# Replacing residues in an antibody Fv against a cupin protein

The target is a cupin type-2 domain-containing protein from Burkholderiales.

Target sequence: MDAARKQGQSGAVYDIVSRVRLVEERNYRVTQITMQGDQRSPWHVHTEIEDLFYITAGVLRITQHNPPETREIHAGESFSIQAKRPHFIEVADKRTVSFLLIQGYGQCDFNVVEDPNQPMTNGDT

Starting Fv, numbered sequentially along each chain: VH: QVQLVESGPALVKPTQTLTLTCSFSGFKNKKYYFNASWIRQPPGKALEWLALINFYGNKFYSSSLKTRLTISKDTSKSQVVLTMTNMDPVDTATYYCAREQDDFLTGDSSWALWGRGTLVTVSS VL: QPVLTQPPSASGTPGQRVTISCSGSSSIIKGFDVSWYQQVPGTAPKLLIYGMFYRSSGVPDRFSGSKSATSASLAISGLQSEDEADYYCAASDVSGYYTLVFGGGTKLTVL

Here is the predicted structure of the unmutated complex.
Amino acid sequence: MDAARKQGQSGAVYDIVSRVRLVEERNYRVTQITMQGDQRSPWHVHTEIEDLFYITAGVLRITQHNPPETREIHAGESFSIQAKRPHFIEVADKRTVSFLLIQGYGQCDFNVVEDPNQPMTNGDT
Amino acid sequence: QVQLVESGPALVKPTQTLTLTCSFSGFKNKKYYFNASWIRQPPGKALEWLALINFYGNKFYSSSLKTRLTISKDTSKSQVVLTMTNMDPVDTATYYCAREQDDFLTGDSSWALWGRGTLVTVSS
Amino acid sequence: QPVLTQPPSASGTPGQRVTISCSGSSSIIKGFDVSWYQQVPGTAPKLLIYGMFYRSSGVPDRFSGSKSATSASLAISGLQSEDEADYYCAASDVSGYYTLVFGGGTKLTVL
Repeated sequence: MDAARKQGQSGAVYDIVSRVRLVEERNYRVTQITMQGDQRSPWHVHTEIEDLFYITAGVLRITQHNPPETREIHAGESFSIQAKRPHFIEVADKRTVSFLLIQGYGQCDFNVVEDPNQPMTNGDT
Repeated sequence: QVQLVESGPALVKPTQTLTLTCSFSGFKNKKYYFNASWIRQPPGKALEWLALINFYGNKFYSSSLKTRLTISKDTSKSQVVLTMTNMDPVDTATYYCAREQDDFLTGDSSWALWGRGTLVTVSS
Repeated sequence: QPVLTQPPSASGTPGQRVTISCSGSSSIIKGFDVSWYQQVPGTAPKLLIYGMFYRSSGVPDRFSGSKSATSASLAISGLQSEDEADYYCAASDVSGYYTLVFGGGTKLTVL
């Protein structure tokens, strides 16, 4: 099947190019992800698991805090994010990036947090 | 604490259009809280998913009902709105809004936070 | 749209272990994550299990999720009278091609 999809038209829950779960076990999972253009995650944190990124094509930009750090990870390279570090990911050059995301060991969670560099007030900003 | 409250309850006549509003309160970042589904349950029957608006504003609809449904959000009012056209007595149900726990990267979707539900009755 | 099948009822006595299944076509189940919901009559559903395996916050560890190639299962060990409720599985397509769907529900009776 064609991995490319129309945004919001085929029953898709998310707005990314593609996502394929390669492994799903109780304590770890492996997901193949392709992102493009201005796509990015929110700032978020995992309480227990680490994220390991292995880039297969393109360039992924990863921004973390506690302490602040920004890295660009190229094809053939890997980078890991420890549990409890706030972070987000984005396409580095508005082109296309593909990577494996390995998450574990432990229970996965996904906790959206405020941007630690520009905390927002309650309500509208 | 984050809360969801559905508008209503409602009494609607056959053929009329239903509009339901889900109001969000208690959250700090409206940009990232606005992913919600509408789910209904006819009396004594199973849950039925109707529509979803995700974090990006993309909209998804039950295939059997998609020609009758519109979902939207208004960030300034902290609201998600469902419109359902051409109501019929078989659409009588409790309607819930539920906040999706959206894992952007891995695609997990679940509803950890639900409104109390609102009864919609369709009768003449 | 995909169909999730649950037994319409299940029963057990206090202290027993009960398992509720949720099955679909094999090609669909491979690509889906399953969540489980408890609904006491007259109330909103409550999330028990997400991501096939993970207990939601505040859910006792006697509730657990598992999977096989064509199904997901909810297990309740140490059955208690307050576990009498309706139980629903729901699936979301990990690839993003399918709509969200609920199973038909299972009424659990505690004898």

No experiment stands behind the structures or binding outcomes here; all are computed predictions.

## Step 1: VH N29L, VH L105Y and VL V94D

For VH N29L, VH L105Y and VL V94D, the call is that predicted binding goes up. In CDR-H3, VH L105 rests against target I89 and L101. Tyrosine keeps both, extends to target I33 and F110, and hydrogen-bonds to target H44, suggesting a pocket with room for a ring and a polar tip.

VH L29 and VL D94 only graze the target. The tyrosine is therefore the likeliest contributor, though the pose shifts and no replacement is tested alone. This design becomes the parent, the best so far and the base for further changes.

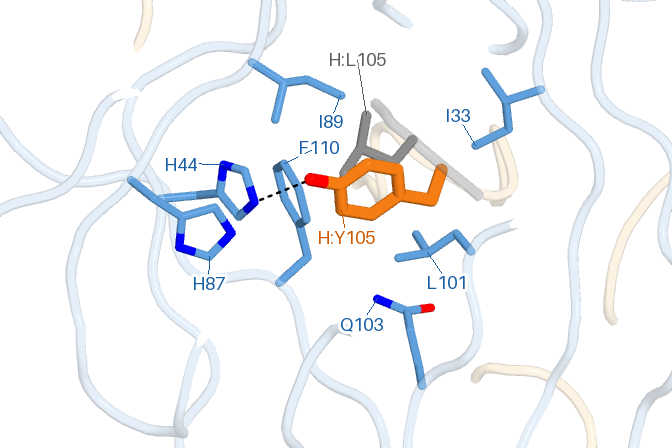
VH L105Y, with the old side chain gray, the new one orange, and target residues including I33, H44, I89, L101 and F110 blue. Only one of the repeated predictions is pictured each time, with dashes for its possible hydrogen bonds; the text follows the consensus of the predictions, so the two can differ.

## Step 2: VH Y33H, VL G31D and VL Y98N

VH Y33H, VL G31D and VL Y98N leave predicted binding about level with the parent. VH Y33 lies along target V112, V113 and E114, whereas histidine meets target P42. VL N98 trades packing against target G11 and A12 for a hydrogen bond to the G11 backbone, and VL D31 reaches target R5. Gains and losses may cancel, and the parent stays.

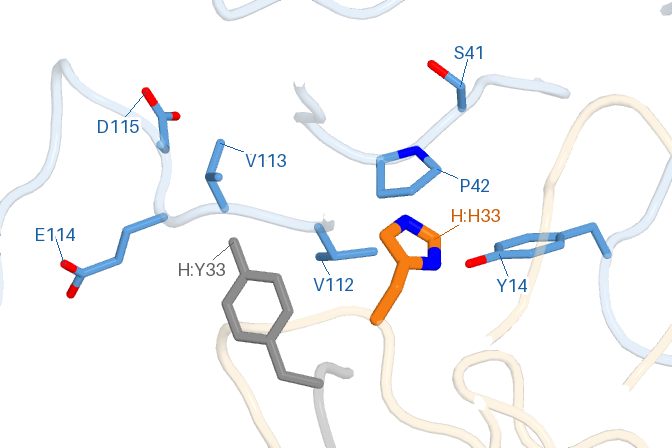
VH Y33H with target P42, V112, V113 and E114.

## Step 3: VH N35G and VH F55Y

If VH N35G and F55Y are built in, the target is predicted to find the Fv a tighter partner. The ring at VH 55, in CDR-H2, moves from target Y14 to P42, and proline generally makes a good surface for an aromatic ring. VH 35 has no lasting contact before or after, though glycine could alter the loop's shape. The contacts do not settle which matters, and both enter the parent.

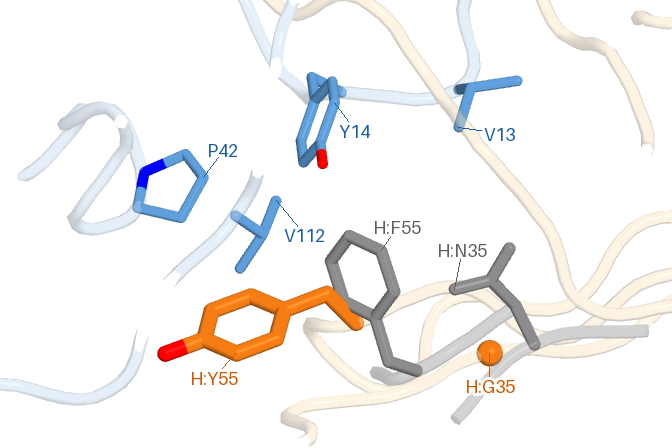
VH F55Y and N35G with target V13, Y14, P42 and V112.

## Step 4: VH S109A, VL Y50M and VL Y98G

The variant with VH S109A, VL Y50M and VL Y98G shows far poorer predicted binding. VL Y50, a framework residue, hydrogen-bonds to the backbone of target C108 and leans on D109; methionine does neither. Glycine at VL 98 removes the ring covering target G11 and A12. VH S109 has little contact to lose, so the missing tyrosines are the probable cost. The parent is kept.

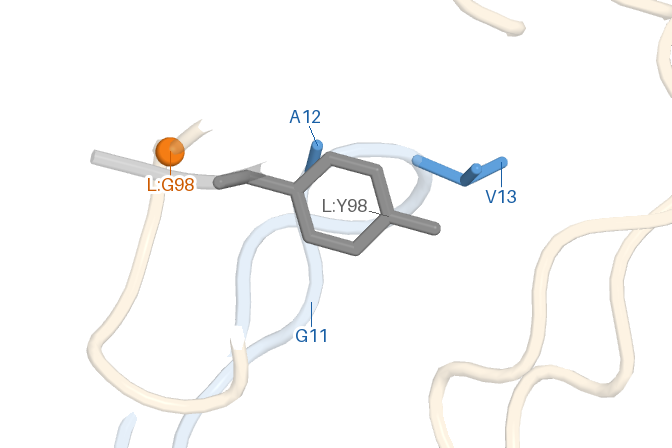
VL Y98G with target G11, A12 and V13.

## Step 5: VH Y32P, VL G31N and VL D33G

Introducing VH Y32P, VL G31N and VL D33G increases predicted affinity. VL D33, in CDR-L1, forms a salt bridge with target R21 but also sits near the negative target E24. Glycine removes attraction and repulsion together. VL N31 only brushes target R21, and VH 32 stays out of steady contact.

The pose shifts, bringing VH L52 onto target V13 and VL F32 and D94 onto target G11. Charge relief and reshaped loops could both contribute. All three replacements join the parent.

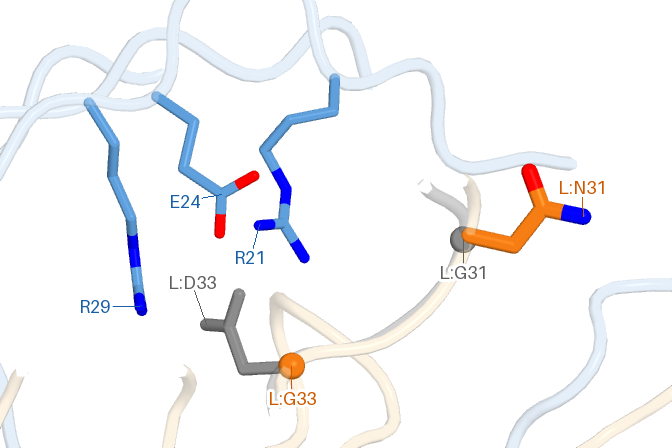
VL D33G and G31N with target R21, E24 and R29.

## Step 6: VH G107S and VL Y54S

With VH G107S and VL Y54S in place, the Fv is predicted to bind far worse. VH G107 lies close to target G11, A12 and R19, where even a small side chain might disturb CDR-H3. VL S54 gives up packing against target Q107 and hydrogen-bonds to target R29.

In the shifted pose, CDR-H3 gains hydrogen bonds, but VH L52 and F60 leave target V13 and VH Y55 leaves target P42. The new bonds apparently cannot repay the lost packing. Neither replacement is kept.

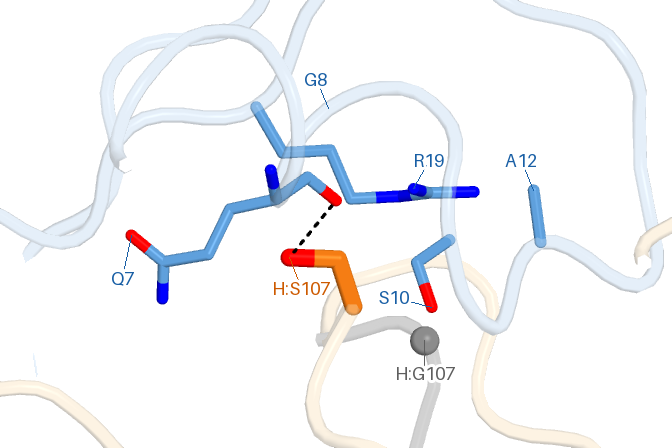
VH G107S with target Q7, G8, S10, A12 and R19.

## Step 7: VL F32Y and VL L100T

For VL F32Y and L100T, the prediction is that binding goes down. VL 32 loses its contact with target G11, and VL Y50 loses its bond to the target C108 backbone. VL 100 has no steady contact in either form, so any effect of the smaller, more polar threonine is presumably indirect. The parent stands.

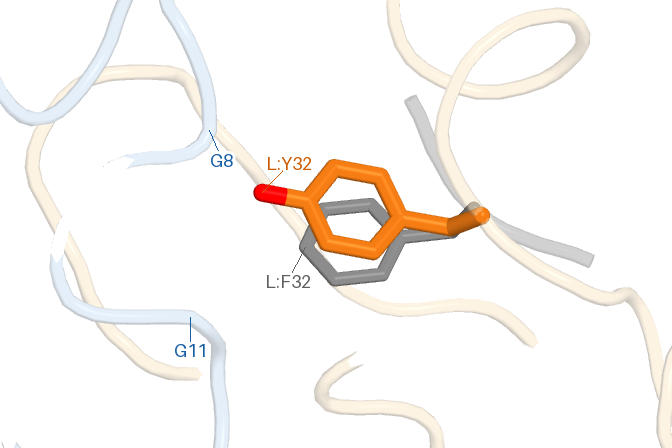
VL F32Y with target G8 and G11.

## Step 8: VH D102E, VL F32Y and VL M52S

VH D102E, VL F32Y and VL M52S leave modelled binding roughly flat against the parent. The longer acid at VH 102 forms a salt bridge with target K6 and stays against target Y14. Meanwhile VH L52, N54 and F60 lose their hold on target V13, which may offset that gain. VL Y32 and S52 only skim the target. Nothing is carried forward.

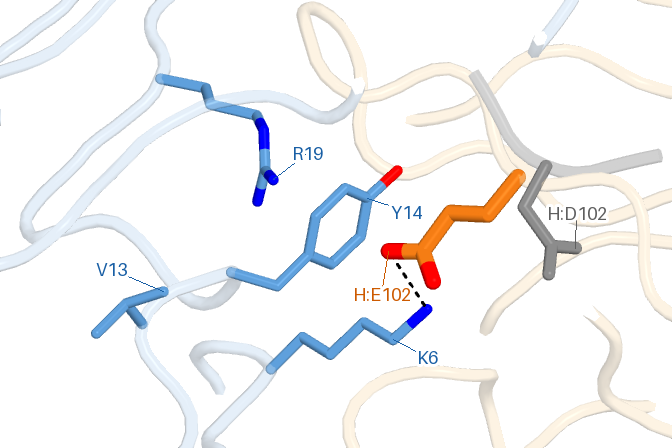
VH D102E with target K6, V13, Y14 and R19.

## Step 9: VH Y33M, VH E100D and VH G107S

If VH Y33M, E100D and G107S are built in, the Fv is expected to be a looser partner. Methionine at VH 33 loses the ring's contacts with target V112 and E114, while VH 100 remains off the interface. VH S107 hydrogen-bonds to target R19, yet packing is lost at target G11, V13 and H46. Again an added bond seems worth less than the surrounding fit, and the parent stays.

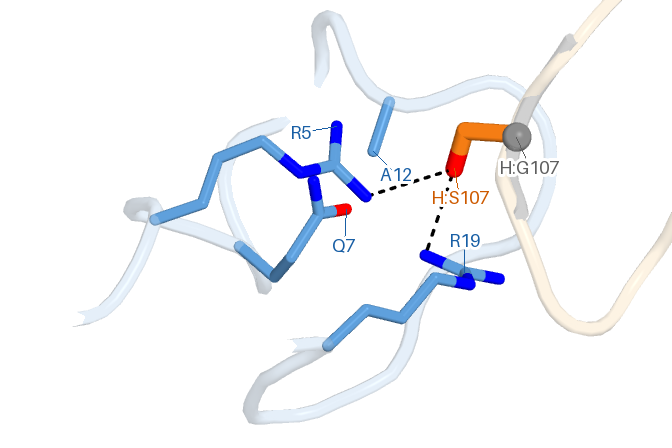
VH G107S with target R5, Q7, A12 and R19.

## Step 10: VH Y55F, VH D103T and VL Y50T

The variant with VH Y55F, VH D103T and VL Y50T shows much poorer computed binding. Threonine at VH 103 still meets target F110 but has no charge to pair with target R29. VH F55 leaves target P42, and VL T50 does not reach target C108 or D109.

The pose shifts and VH D108 takes up the salt bridge to target R29, while contacts with target V13 fall away. Each replacement removes an interaction, so the blame cannot be assigned to one. None is kept.

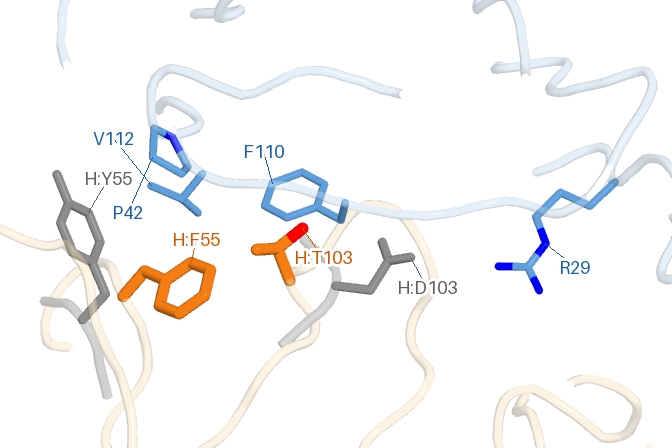
VH D103T and Y55F with target R29, P42, F110 and V112.

## Step 11: VH N54K, VH Y56F and VH Y105S

Introducing VH N54K, Y56F and Y105S sharply decreases predicted affinity. Serine at VH 105 is too small to fill the pocket lined by target I33, I89, L101 and F110, and the bond to target H44 goes too. VH K54 and F56 lose hydrogen bonds to the backbones of target V13 and R40, respectively, and the pose moves. The emptied pocket is probably costly, but the CDR-H2 losses may share the responsibility. The parent is retained.

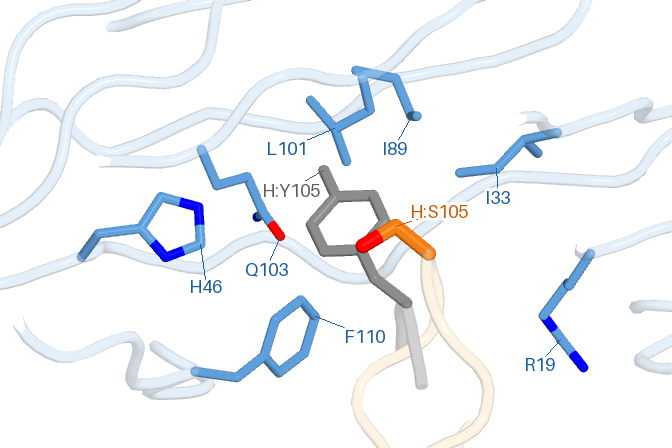
VH Y105S with target I33, H46, I89, L101 and F110.

## Step 12: VL K30R and VL F32Y

With VL K30R and F32Y in place, the Fv is expected to bind about the same. Both conservative CDR-L1 replacements make only glancing contact, including with target R21, and VL D94 loses its bond to target G11. VL F32Y thus looks tolerable, which casts suspicion on VL L100T in step 7. The parent is unchanged.

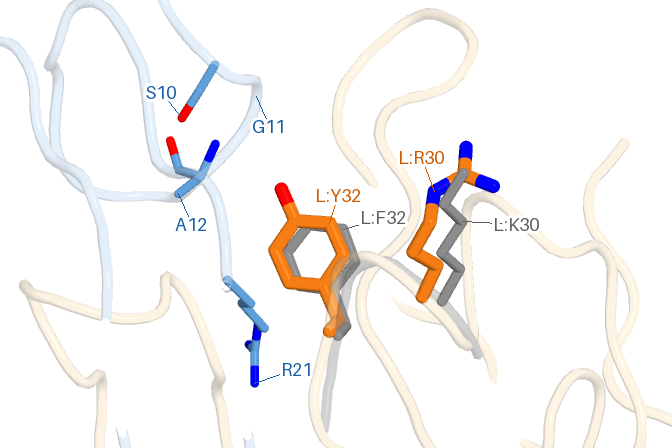
VL F32Y and K30R with target S10, G11, A12 and R21.

## Step 13: VH N58K and VH G107S

For VH N58K and G107S, the call is lower predicted binding. VH K58 gains a salt bridge with target D15 and a hydrogen bond to the target S10 backbone. However, VH L52 leaves target V13, VL F32 leaves target G11, and VL Y50 loses its bond to target C108.

VH G107S has now accompanied a decline with three different sets of partners. This suggests the loop needs glycine's small size or backbone freedom, although the serine is not tested alone. Both replacements are dropped.

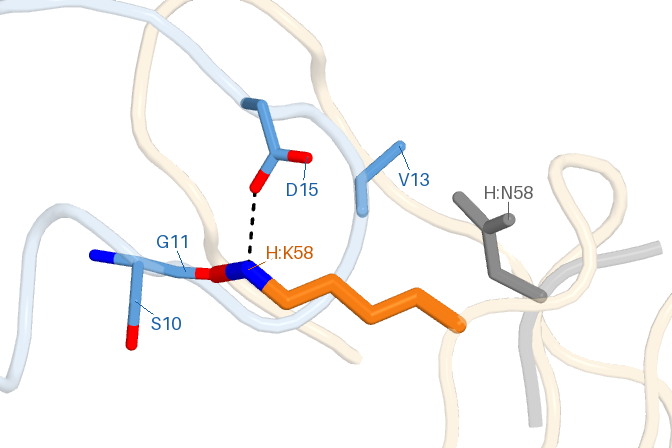
VH N58K with target S10, G11, V13 and D15.

## Step 14: VH L29W, VL F32Y and VL Y54F

VH L29W, VL F32Y and VL Y54F bring predicted binding below the parent's. Tryptophan at VH 29 spreads from target E114 to P116, Q118 and M120, and VL F54 keeps the packing against target Q107 and C108. Elsewhere, VH Y105 loses target H46 and VL D94 loses its bond to target G11. The contacts do not clearly explain the decline; perhaps the target's C-terminal stretch is too mobile to reward extra contact. The parent stays.

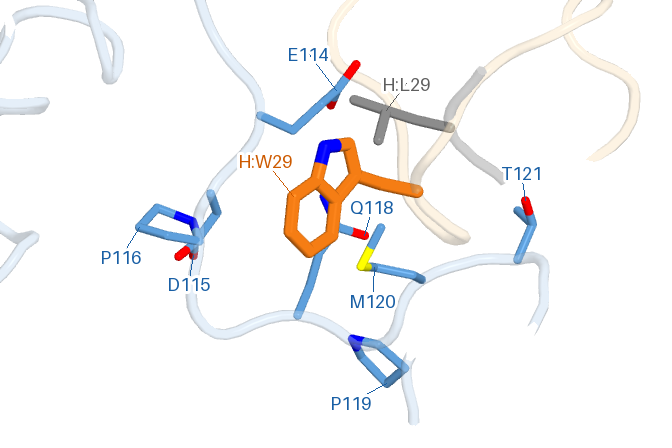
VH L29W with target E114, P116, Q118 and M120.

## Step 15: VL F32Y and VL Y54S

If VL F32Y and Y54S are built in, the Fv is predicted to be an essentially unchanged partner. VL S54 sits against target Q107 and bonds to the C108 backbone as VL Y50 lets go of it, a possible compensation. VL Y32 and D94 slip off target G11. Since VL Y54S is tolerated here, VH G107S or the pairing of the two better explains step 6. The parent is kept.

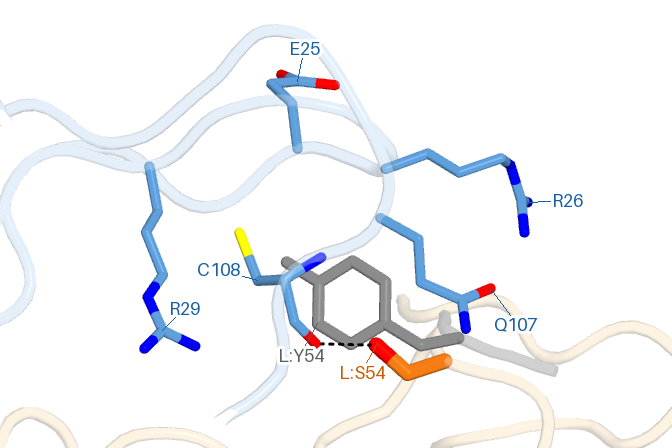
VL Y54S with target R26, R29, Q107 and C108.

## Step 16: VH Y55L, VH F104L and VL Y98F

The variant with VH Y55L, VH F104L and VL Y98F shows far weaker modelled binding. VH F104 fills a broad, largely hydrophobic site. Leucine retains target Y14, I16, S41 and F110 but loses M35, R40, P42 and I89, suggesting that the ring's size and shape matter. VH L55 also leaves target P42, and VL F98 keeps only a trace of the tyrosine's contact with target G11 to V13. All three may contribute, and none is adopted.

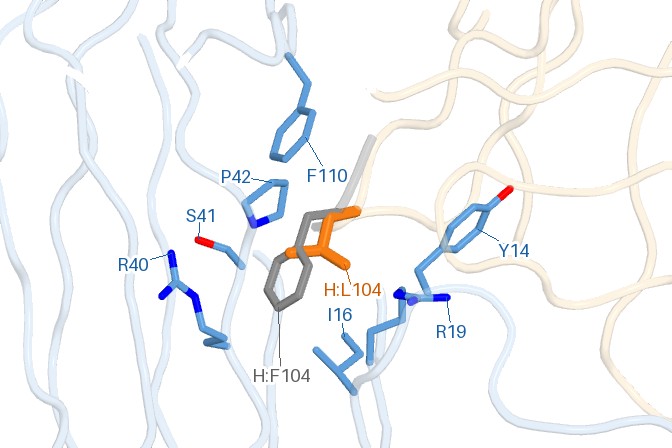
VH F104L with target Y14, I16, R40, S41, P42 and F110.

## Step 17: VH D102E, VH Y105F and VL F32L

Introducing VH D102E, VH Y105F and VL F32L decreases computed affinity. Phenylalanine at VH 105 keeps most of the pocket contacts, but it loses target H46 and cannot hydrogen-bond to target H44. VH E102 leaves target V13 and Y14, VL L32 leaves target G11, and CDR-H2 loses contacts with target V13. Because VH D102E is tolerated in step 8, the missing hydroxyl is a reasonable suspect, though VL F32L is not excluded. The parent stands.

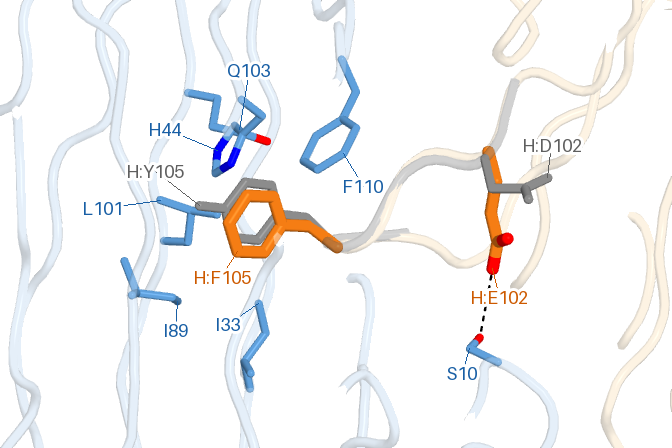
VH Y105F and D102E with target I33, H44, I89, L101 and F110.

## The final design

The best design is the parent from step 5, predicted to bind far better than the start and with a confidently modelled interface. It carries VH N29L, Y32P, N35G, F55Y and L105Y, together with VL G31N, D33G and V94D.

Final sequence: VH: QVQLVESGPALVKPTQTLTLTCSFSGFKLKKPYFGASWIRQPPGKALEWLALINYYGNKFYSSSLKTRLTISKDTSKSQVVLTMTNMDPVDTATYYCAREQDDFYTGDSSWALWGRGTLVTVSS VL: QPVLTQPPSASGTPGQRVTISCSGSSSIIKNFGVSWYQQVPGTAPKLLIYGMFYRSSGVPDRFSGSKSATSASLAISGLQSEDEADYYCAASDDSGYYTLVFGGGTKLTVL

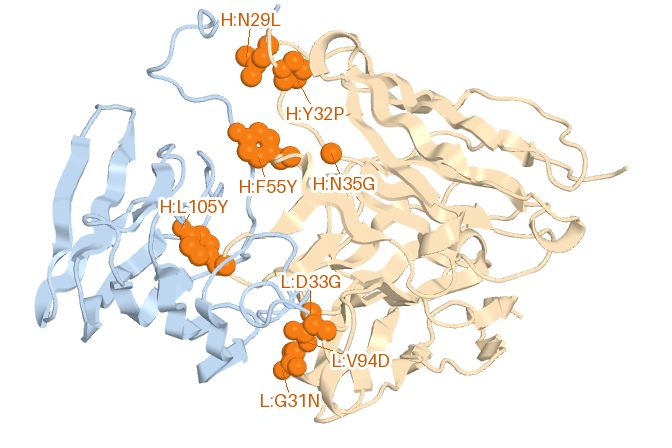
The whole final complex, with the target pale blue, the binder pale orange and side chains that differ from the start as orange spheres.

## What this target wants from a binder

Because the replacements come in groups, preferences at single positions are inferences. The predictions favor an aromatic pair in CDR-H3: phenylalanine at VH 104 against target I16, M35 and P42, and tyrosine at VH 105, filling the neighboring pocket and bonding to target H44. Beside them, they favor an acid at VH 103 for target R29 and glycine at VH 107.

Around that center, they favor tyrosines at VH 55 and 56 against target P42, at VL 50 for the target C108 backbone, and at VL 98 over target G11 to V13. Target V13 is best served by hydrophobic VH L52 and F60, with VH N54 bonding to its backbone. Glycine appears preferable to an acid at VL 33, near target E24, while VL 32 and 54 allow some variation.

The predictions argue against shrinking the central rings, removing hydroxyls that form hydrogen bonds, or putting serine at VH 107. They also give little reward for new salt bridges or contacts with the target's tail when established packing is lost in exchange.